Researcher: The target is a bacterial NYN domain-containing protein: MSQYSAQLAGFFMYQKENNYAFIDSQNVNLAIRDQGWVLDWVKFRVYLKEKYKVTKAYLFVGYVEGNVNLYRALQEYGYILIFKPTMDLPDGRVKGNVDAELVLQAMIEYPNYQKAVIITWDGDFYCLVDYLKSQNKLLKLIIPNRYKYSSLLRKFALDIAFLNNLKDKLEYQKRGITAGRNPLDSLSS

The starting minibinder is: MKKLSLKNLEELAKELKPGELKPYKMKYKGKEFTVMAMRTKDGDVAFALPHDDIAIKIYFRKDGRYKIDPKKIDDKTEKILEILN

Predicted structure:
């Protein structure tokens, strides 16, 4: 094997580390709140980059009036925010379709990423995860709470990682410890 | 293999079961690409069209209306909208 072949292989390996993450923010916030702690979204973005070589992290959120500073901060932390399209309900409430937006975005970006990290506990994503695995494009299914996830997702046991074991690494330090406030507390509430 | 058109997308939408995600190969001007289709839990059908360096979402509602997202980004989006006429 010539040294040109070895050099090309090295270049090819460098190009393979282009993974995207698709994150249901409400799903994550509810799961972490149920565990009694608050996720540090800055630490989580760094974790995704370092552990899974995530180059783009899509965060699916519902739009709430007055949260512009929060959304700006999340973008500066390295998230790409996708605000779900809304459907008006007769009583003025807004019906979200976050599940569809995450799936559609993962499929729109399909040619652009090598593998995907899907962060959810919801069985509604079974078909997306199954498809990505069948195409060798599933890197990891991150389940935010090991005690609360759909039994449908057990099929992917070898591809699952749980956030429960990462509290010490990913927990937001409360105000009294750091003397500041984490602007991401609004996503948790 | 069917041509990329709203009529053919609507026909494919009738085949999807709740929660199902399926790829479909379609063509436009002799070029083949994969259209991803999903039936949402609300009963709508959504298509993702990763065409070249453009990506759009098309939602078909139960009443036959549709929505395209993003509705306008640049010249490439307008080209795809022409395909869907």
């Amino acid at each position: 094997m010539s040294q040109y072949s070895a050099q090309l292989a090295g270049f090819f390996m460098y190009q393979k580390e282009n993974n995207y993450a698709f994150i249901d923010s409400q799903n994550v916030n509810l799961a972490i709140r149920d565990q009694g702690w608050v996720l540090d979204w800055v630490k989580f973005r760094v974790y995704l980059k370092e552990k899974y070589k995530v180059t783009k992290a899509y965060l699916f959120v519902g739009y709430v009036e007055g949260n512009v500073n929060l959304y700006r901060a999340l973008q500066e932390y390295g998230y790409i925010l996708i605000f779900k399209p809304t459907m008006d309900l007769p009583d003025g409430r807004v019906k979200g379709n976050v599940d569809a937006e995450l799936v559609l975005q993962a499929m729109i970006e399909y040619p652009n990423y090598q593998k995907a990290v899907i962060i959810t506990w919801d069985g509604d994503f079974y078909c997306l995860v199954d498809y990505l695995k069948s195409q060798n494009k599933l890197l990891k299914l991150i389940i935010p709470n090991r005690y609360k996830y759909s039994s449908l997702l057990r099929k992917f046991a070898l591809d699952i990682a749980f956030l429960n074991n990462l509290k010490d690494k990913l927990e937001y330090q409360k105000r009294g410890i750091t003397a500041g406030r984490n602007p991401l507390d609004s996503l948790s509430s | 293999m069917k041509k990329l058109s709203l009529k053919n997308l609507e026909e494919l939408a009738k085949e999807l079961k709740p929660g199902e995600l399926k790829p479909y190969k379609m063509k436009y001007k002799g070029k083949e690409f994969t259209v991803m289709a999903m039936r949402t839990k609300d009963g709508d059908v959504a298509f993702a069209l990763p065409h070249d360096d453009i990506a759009i979402k098309i939602y078909f509602r139960k009443d036959g209306r549709y929505k395209i997202d993003p509705k306008k980004i640049d010249d490439k989006t307008e080209k795809i909208l022409e395909i869907l006429n």

Modeller: All structures and binding changes here are computed predictions, with no measurement to confirm them.

Researcher: Quick check on P23L: gain, loss, or wash?

Modeller: A predicted loss. Leucine replaces proline in the binder's first strand, but neither version docks convincingly, so contacts cannot explain the drop.

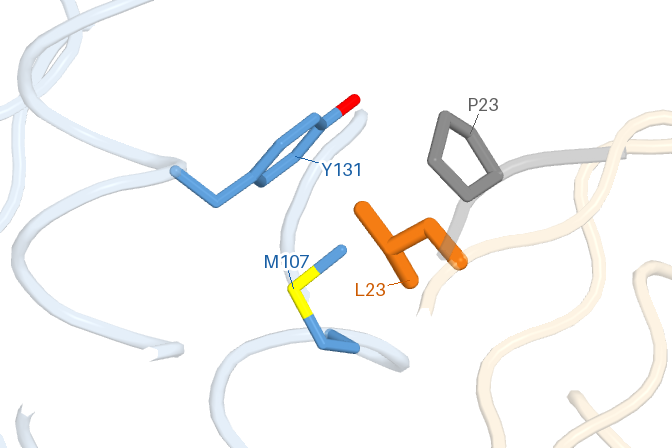
P23L is shown with target Met107 and Tyr131, the old side chain in gray, the new in orange and target residues in blue. These views use one predicted model apiece and draw its polar contacts as dashes; the text goes by what most predictions agree on, which may be fewer bonds.

Researcher: How does K41V/A46K alter the interaction?

Modeller: It diminishes the modelled interaction. The binder loses a positive charge in a loop and gains one on its third strand. Its placement remains uncertain, and neither replacement can be singled out.

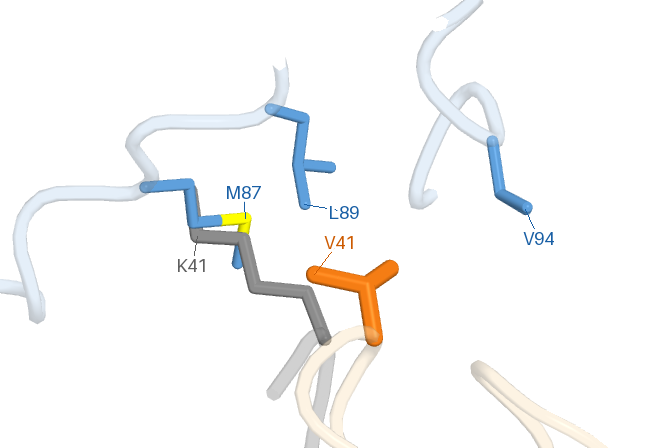
K41V is shown with target Met87, Leu89 and Val94, the old binder overlaid on the new pose.

Researcher: Is F47H/P50A predicted to be the better binder?

Modeller: No, predicted worse. The binder's third strand takes a more polar ring and a loop loses its rigid proline, but there are no dependable contacts to interpret.

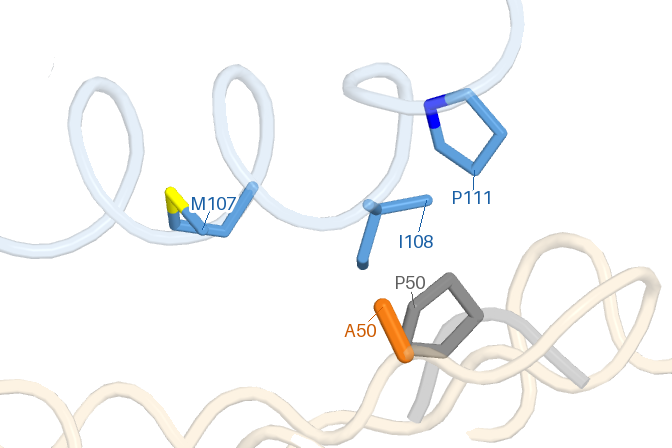
P50A is shown with target Met107, Ile108 and Pro111.

Researcher: Does M36Y/K72R bind more tightly than the parent sequence?

Modeller: Yes, it is predicted to, and it becomes the parent sequence. The binder now has a well-defined placement, with Tyr36 on its second strand resting against target Met107 and Tyr131. Binder Arg72, in a loop, makes no lasting contact. An aromatic ring suits methionine and tyrosine neighbours, so Tyr36 may help, though the two replacements are not tested separately.

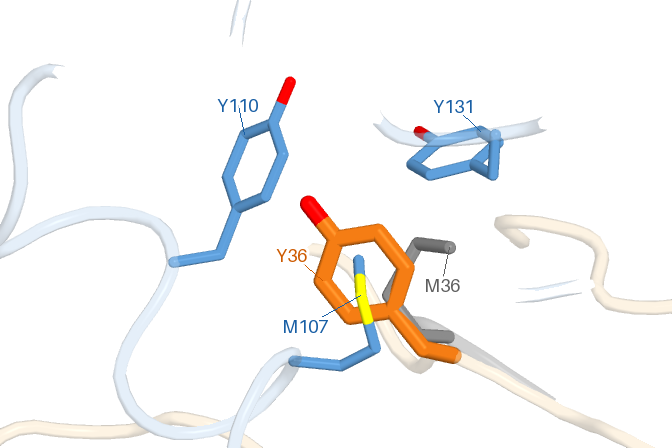
M36Y is shown with target Met107, Tyr110 and Tyr131.

Researcher: Evaluate the effect of L21M/A46R on affinity.

Modeller: Predicted affinity falls sharply. In the parent sequence, binder Leu21 on the first strand nestles among target Val103, Met107, Cys127, Leu128 and Tyr131, while binder Ala46 meets target Leu104. The mutant has no reliable placement. A long, charged arginine probably fits poorly against Leu104, and methionine may fill the hydrophobic patch less well than branched leucine.

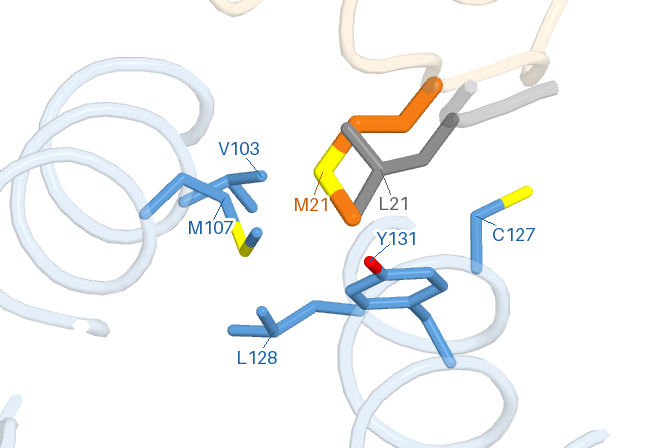
L21M is shown with target Val103, Met107, Cys127, Leu128 and Tyr131.

Researcher: Is Y36M/M38R a gain, a loss, or a wash?

Modeller: A large predicted loss, and the docking becomes uncertain. The binder gives up the ring that meets target Met107 and Tyr131. Further along the same strand, its Met38, which lies against target Ala100 and Val103, becomes charged. Either replacement could disrupt these largely nonpolar contacts.

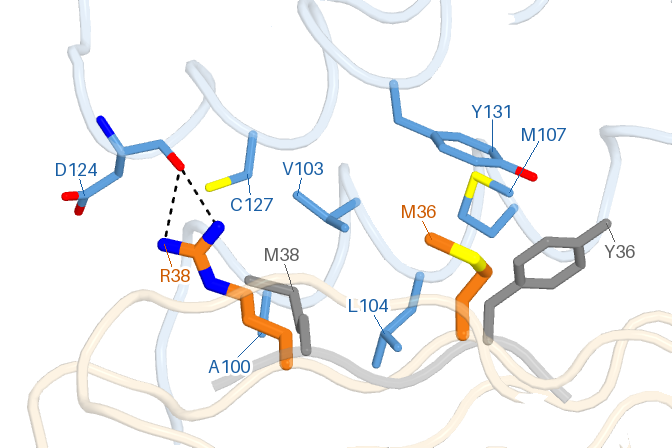
Y36M/M38R is shown with target residues including Ala100, Val103, Met107 and Tyr131.

Researcher: What does A46I/K57S do to the interaction?

Modeller: It greatly diminishes the computed interaction. Binder Lys57, on the fourth strand, forms a salt bridge with target Glu101, hydrogen-bonds to Gln105 and lies along Leu104 and Ile108. Serine has neither that charge nor that reach, and isoleucine may crowd target Leu104 where binder Ala46 fits. The mutant finds no settled position, so both explanations are inferences.

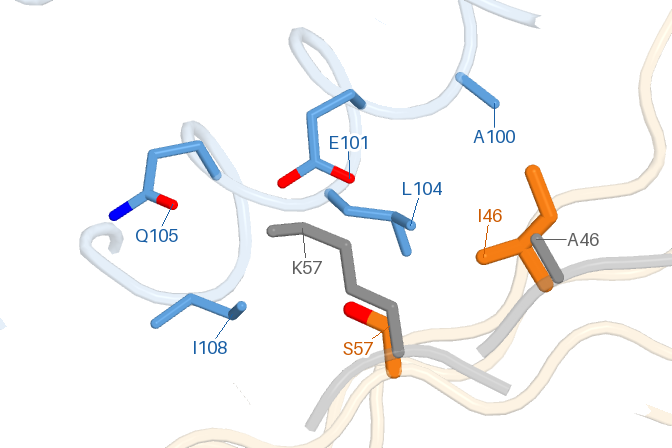
A46I/K57S is shown with target Ala100, Glu101, Leu104, Gln105 and Ile108.

Researcher: Is the P23V/A46M mutant predicted to be better?

Modeller: No, predicted worse, with no trustworthy docking. In the parent sequence, binder Pro23 touches target Tyr131, and binder Ala46 touches target Leu104. Every mutant that enlarges Ala46 has fared worse, which suggests limited room, although each carries a second replacement.

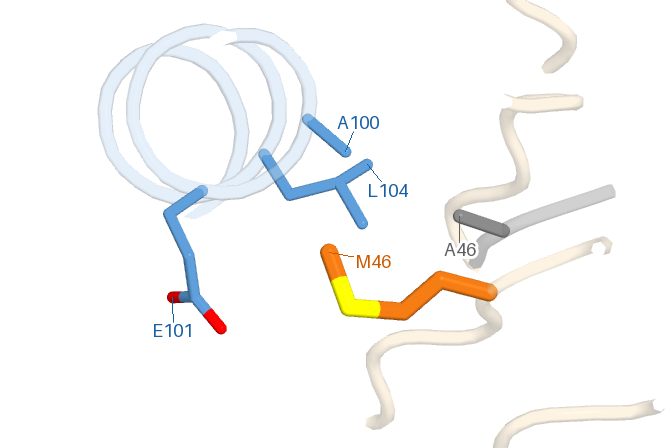
A46M is shown with target Ala100, Glu101 and Leu104.

Researcher: Does Y36L/R61K hold the target more tightly than the parent sequence?

Modeller: No; modelled binding is far weaker, and the placement is uncertain. Binder Arg61, on the fourth strand, only grazes target Lys95, and lysine keeps its charge. The likelier cause is losing binder Tyr36: leucine is hydrophobic but offers no broad ring to target Met107 and Tyr131.

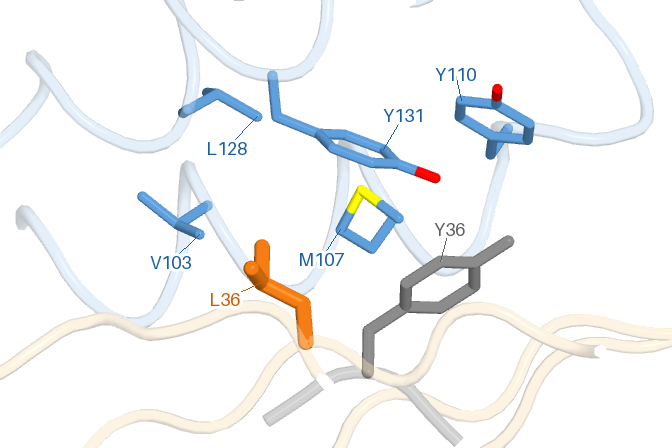
Y36L is shown with target residues including Met107, Tyr110 and Tyr131.

Researcher: How does H51S/R61Y affect affinity?

Modeller: Predicted affinity increases, and this mutant becomes the parent sequence. Binder loop position 51 has no persistent contact before or after. Binder Tyr61 loses arginine's faint contact with target Lys95, and binder Ala55 leaves target Ile108. Removing a positive charge near a lysine might help, but the contacts do not explain the gain.

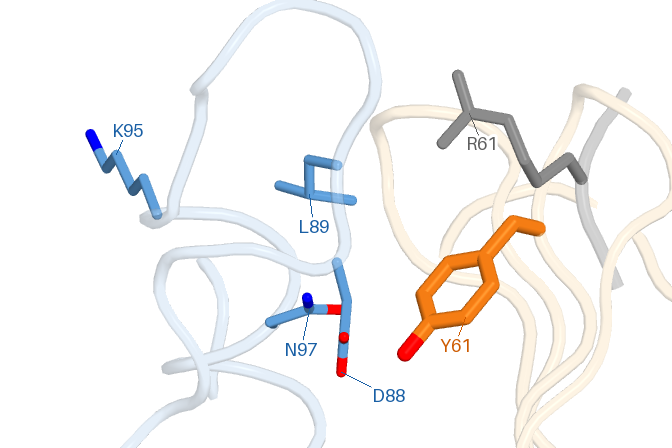
R61Y is shown with target Asp88, Leu89, Lys95 and Asn97.

Researcher: And E10K/M38F: gain, loss, or wash?

Modeller: A predicted gain, and both replacements carry forward. Binder Met38 touches target Ala100, Val103 and, in this parent sequence, Leu104; Phe38 keeps the first two. Position 10, in the binder's first helix, engages the target in neither version. Elsewhere, binder Asp42 gains a salt bridge to target Lys95, and binder Ala55 returns to target Ile108. The rigid ring may seat the sheet better, but its effect is not isolated.

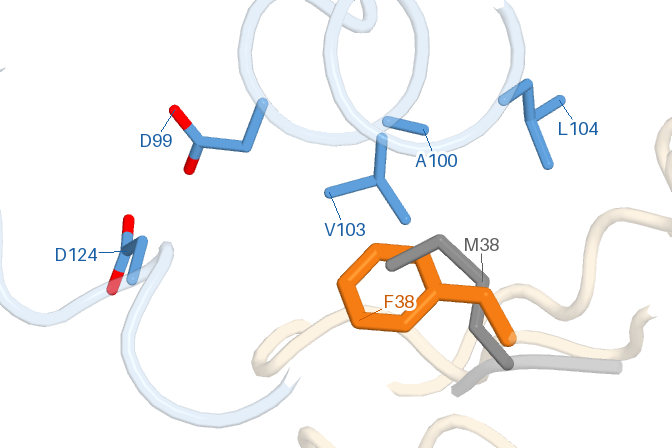
M38F is shown with target residues including Ala100, Val103 and Leu104.

Researcher: State how D42Q/Y61H alters the interaction.

Modeller: The predicted interaction is about the same, so the parent sequence stays. Binder Asp42 pairs with target Lys95, and binder Tyr61 by now rests on target Met87. Neither glutamine nor histidine keeps a stable contact, which suggests that both interactions are dispensable.

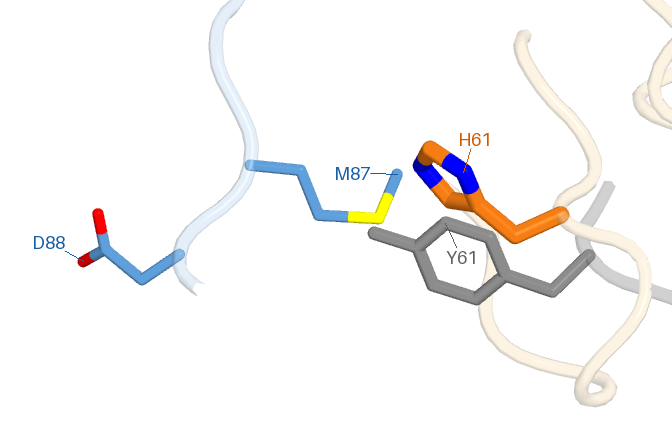
Y61H is shown with target Met87 and Asp88.

Researcher: Is P50Y/R65G expected to be the better binder?

Modeller: No, predicted worse. Binder Pro50 fits against target Ile108 and Pro111, whereas tyrosine keeps only Pro111. Binder Arg65, on the fifth strand, hydrogen-bonds to the backbone of target Asp88, whereas glycine merely brushes target Met87. Binder Tyr59 gains contact with target Ala100, but binder Asp42 loses its salt bridge. Poorer loop packing, the lost hydrogen bond or a more flexible strand could each contribute.

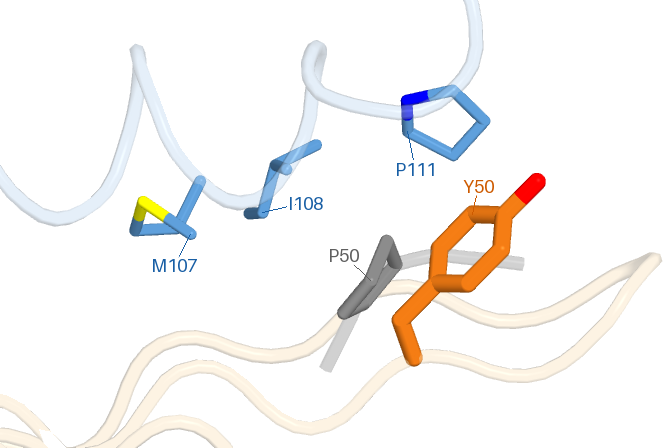
P50Y is shown with target Met107, Ile108 and Pro111.

Researcher: Does D74N bind more tightly than the parent sequence?

Modeller: Yes, computed binding is tighter, and the replacement is kept. It removes a negative charge from a binder loop, but neither side chain has a consistent target contact, and the salt bridge from binder Asp42 to target Lys95 disappears. The contacts leave this gain unexplained.

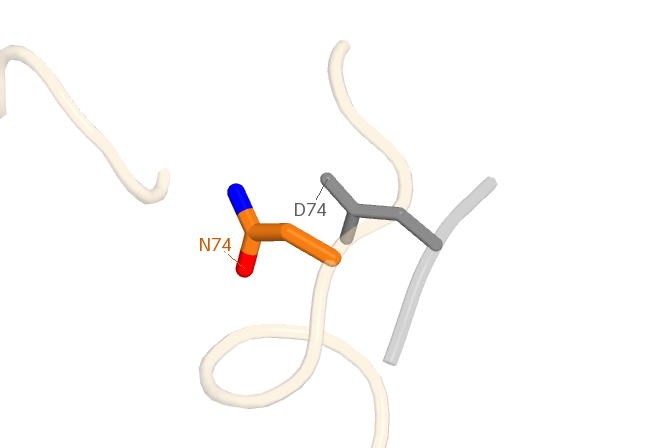
D74N is shown with the old binder overlaid on the new pose and no target residue near enough to draw.

Researcher: Evaluate the effect of R65S on affinity.

Modeller: There is no discernible effect on predicted affinity, so the parent sequence stays. Binder Arg65 now lies against target Met87, while serine instead hydrogen-bonds to target Lys95, which binder Tyr61 also comes to touch. The new contacts may offset the lost one.

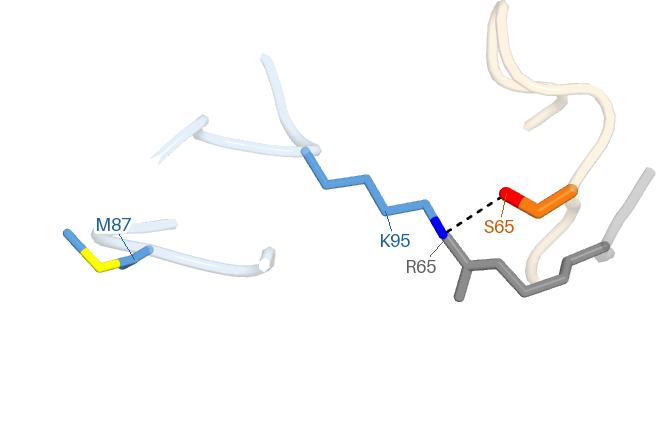
R65S is shown with target Met87 and Lys95.

Researcher: Which design is best overall?

Modeller: The one carrying E10K/M36Y/M38F/H51S/R61Y/K72R/D74N, which has a confidently modelled interface and is predicted to bind far better than the start: MKKLSLKNLKELAKELKPGELKPYKMKYKGKEFTVYAFRTKDGDVAFALPSDDIAIKIYFYKDGRYKIDPKRINDKTEKILEILN

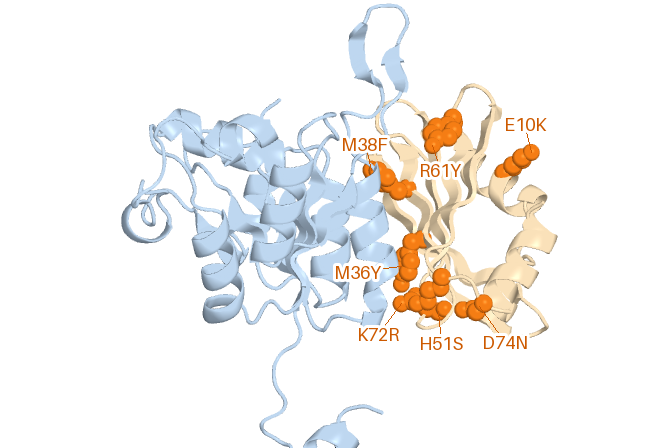
The final complex is shown with the target in pale blue, the binder in pale orange and side chains that differ from the start as orange spheres.

Researcher: What does this target want from a binder?

Modeller: The predictions favor a largely hydrophobic sheet laid across the target's helices. That means binder Leu21 in the patch around target Val103, Met107 and Tyr131, with binder Pro23 and Tyr36 alongside, and binder Phe38 over target Ala100 and Val103. Small alanines at binder positions 46, 48 and 55, together with Pro50, cover target Leu104, Met107, Ile108 and Pro111.

They also favor matching polar partners: binder Lys57 for target Glu101 and Gln105, supported by a hydrogen bond from binder Tyr59 to Glu101. In the final model, binder Lys41 and Asp44 form salt bridges with target Asp124 and Lys95, respectively. Binder positions 42, 61 and 65 appear more tolerant.

The replacements to avoid are those that enlarge binder Ala46, remove the ring at 36, put a positive charge at 38 or shorten Lys57, bearing in mind that each warning rests on mutants with paired replacements.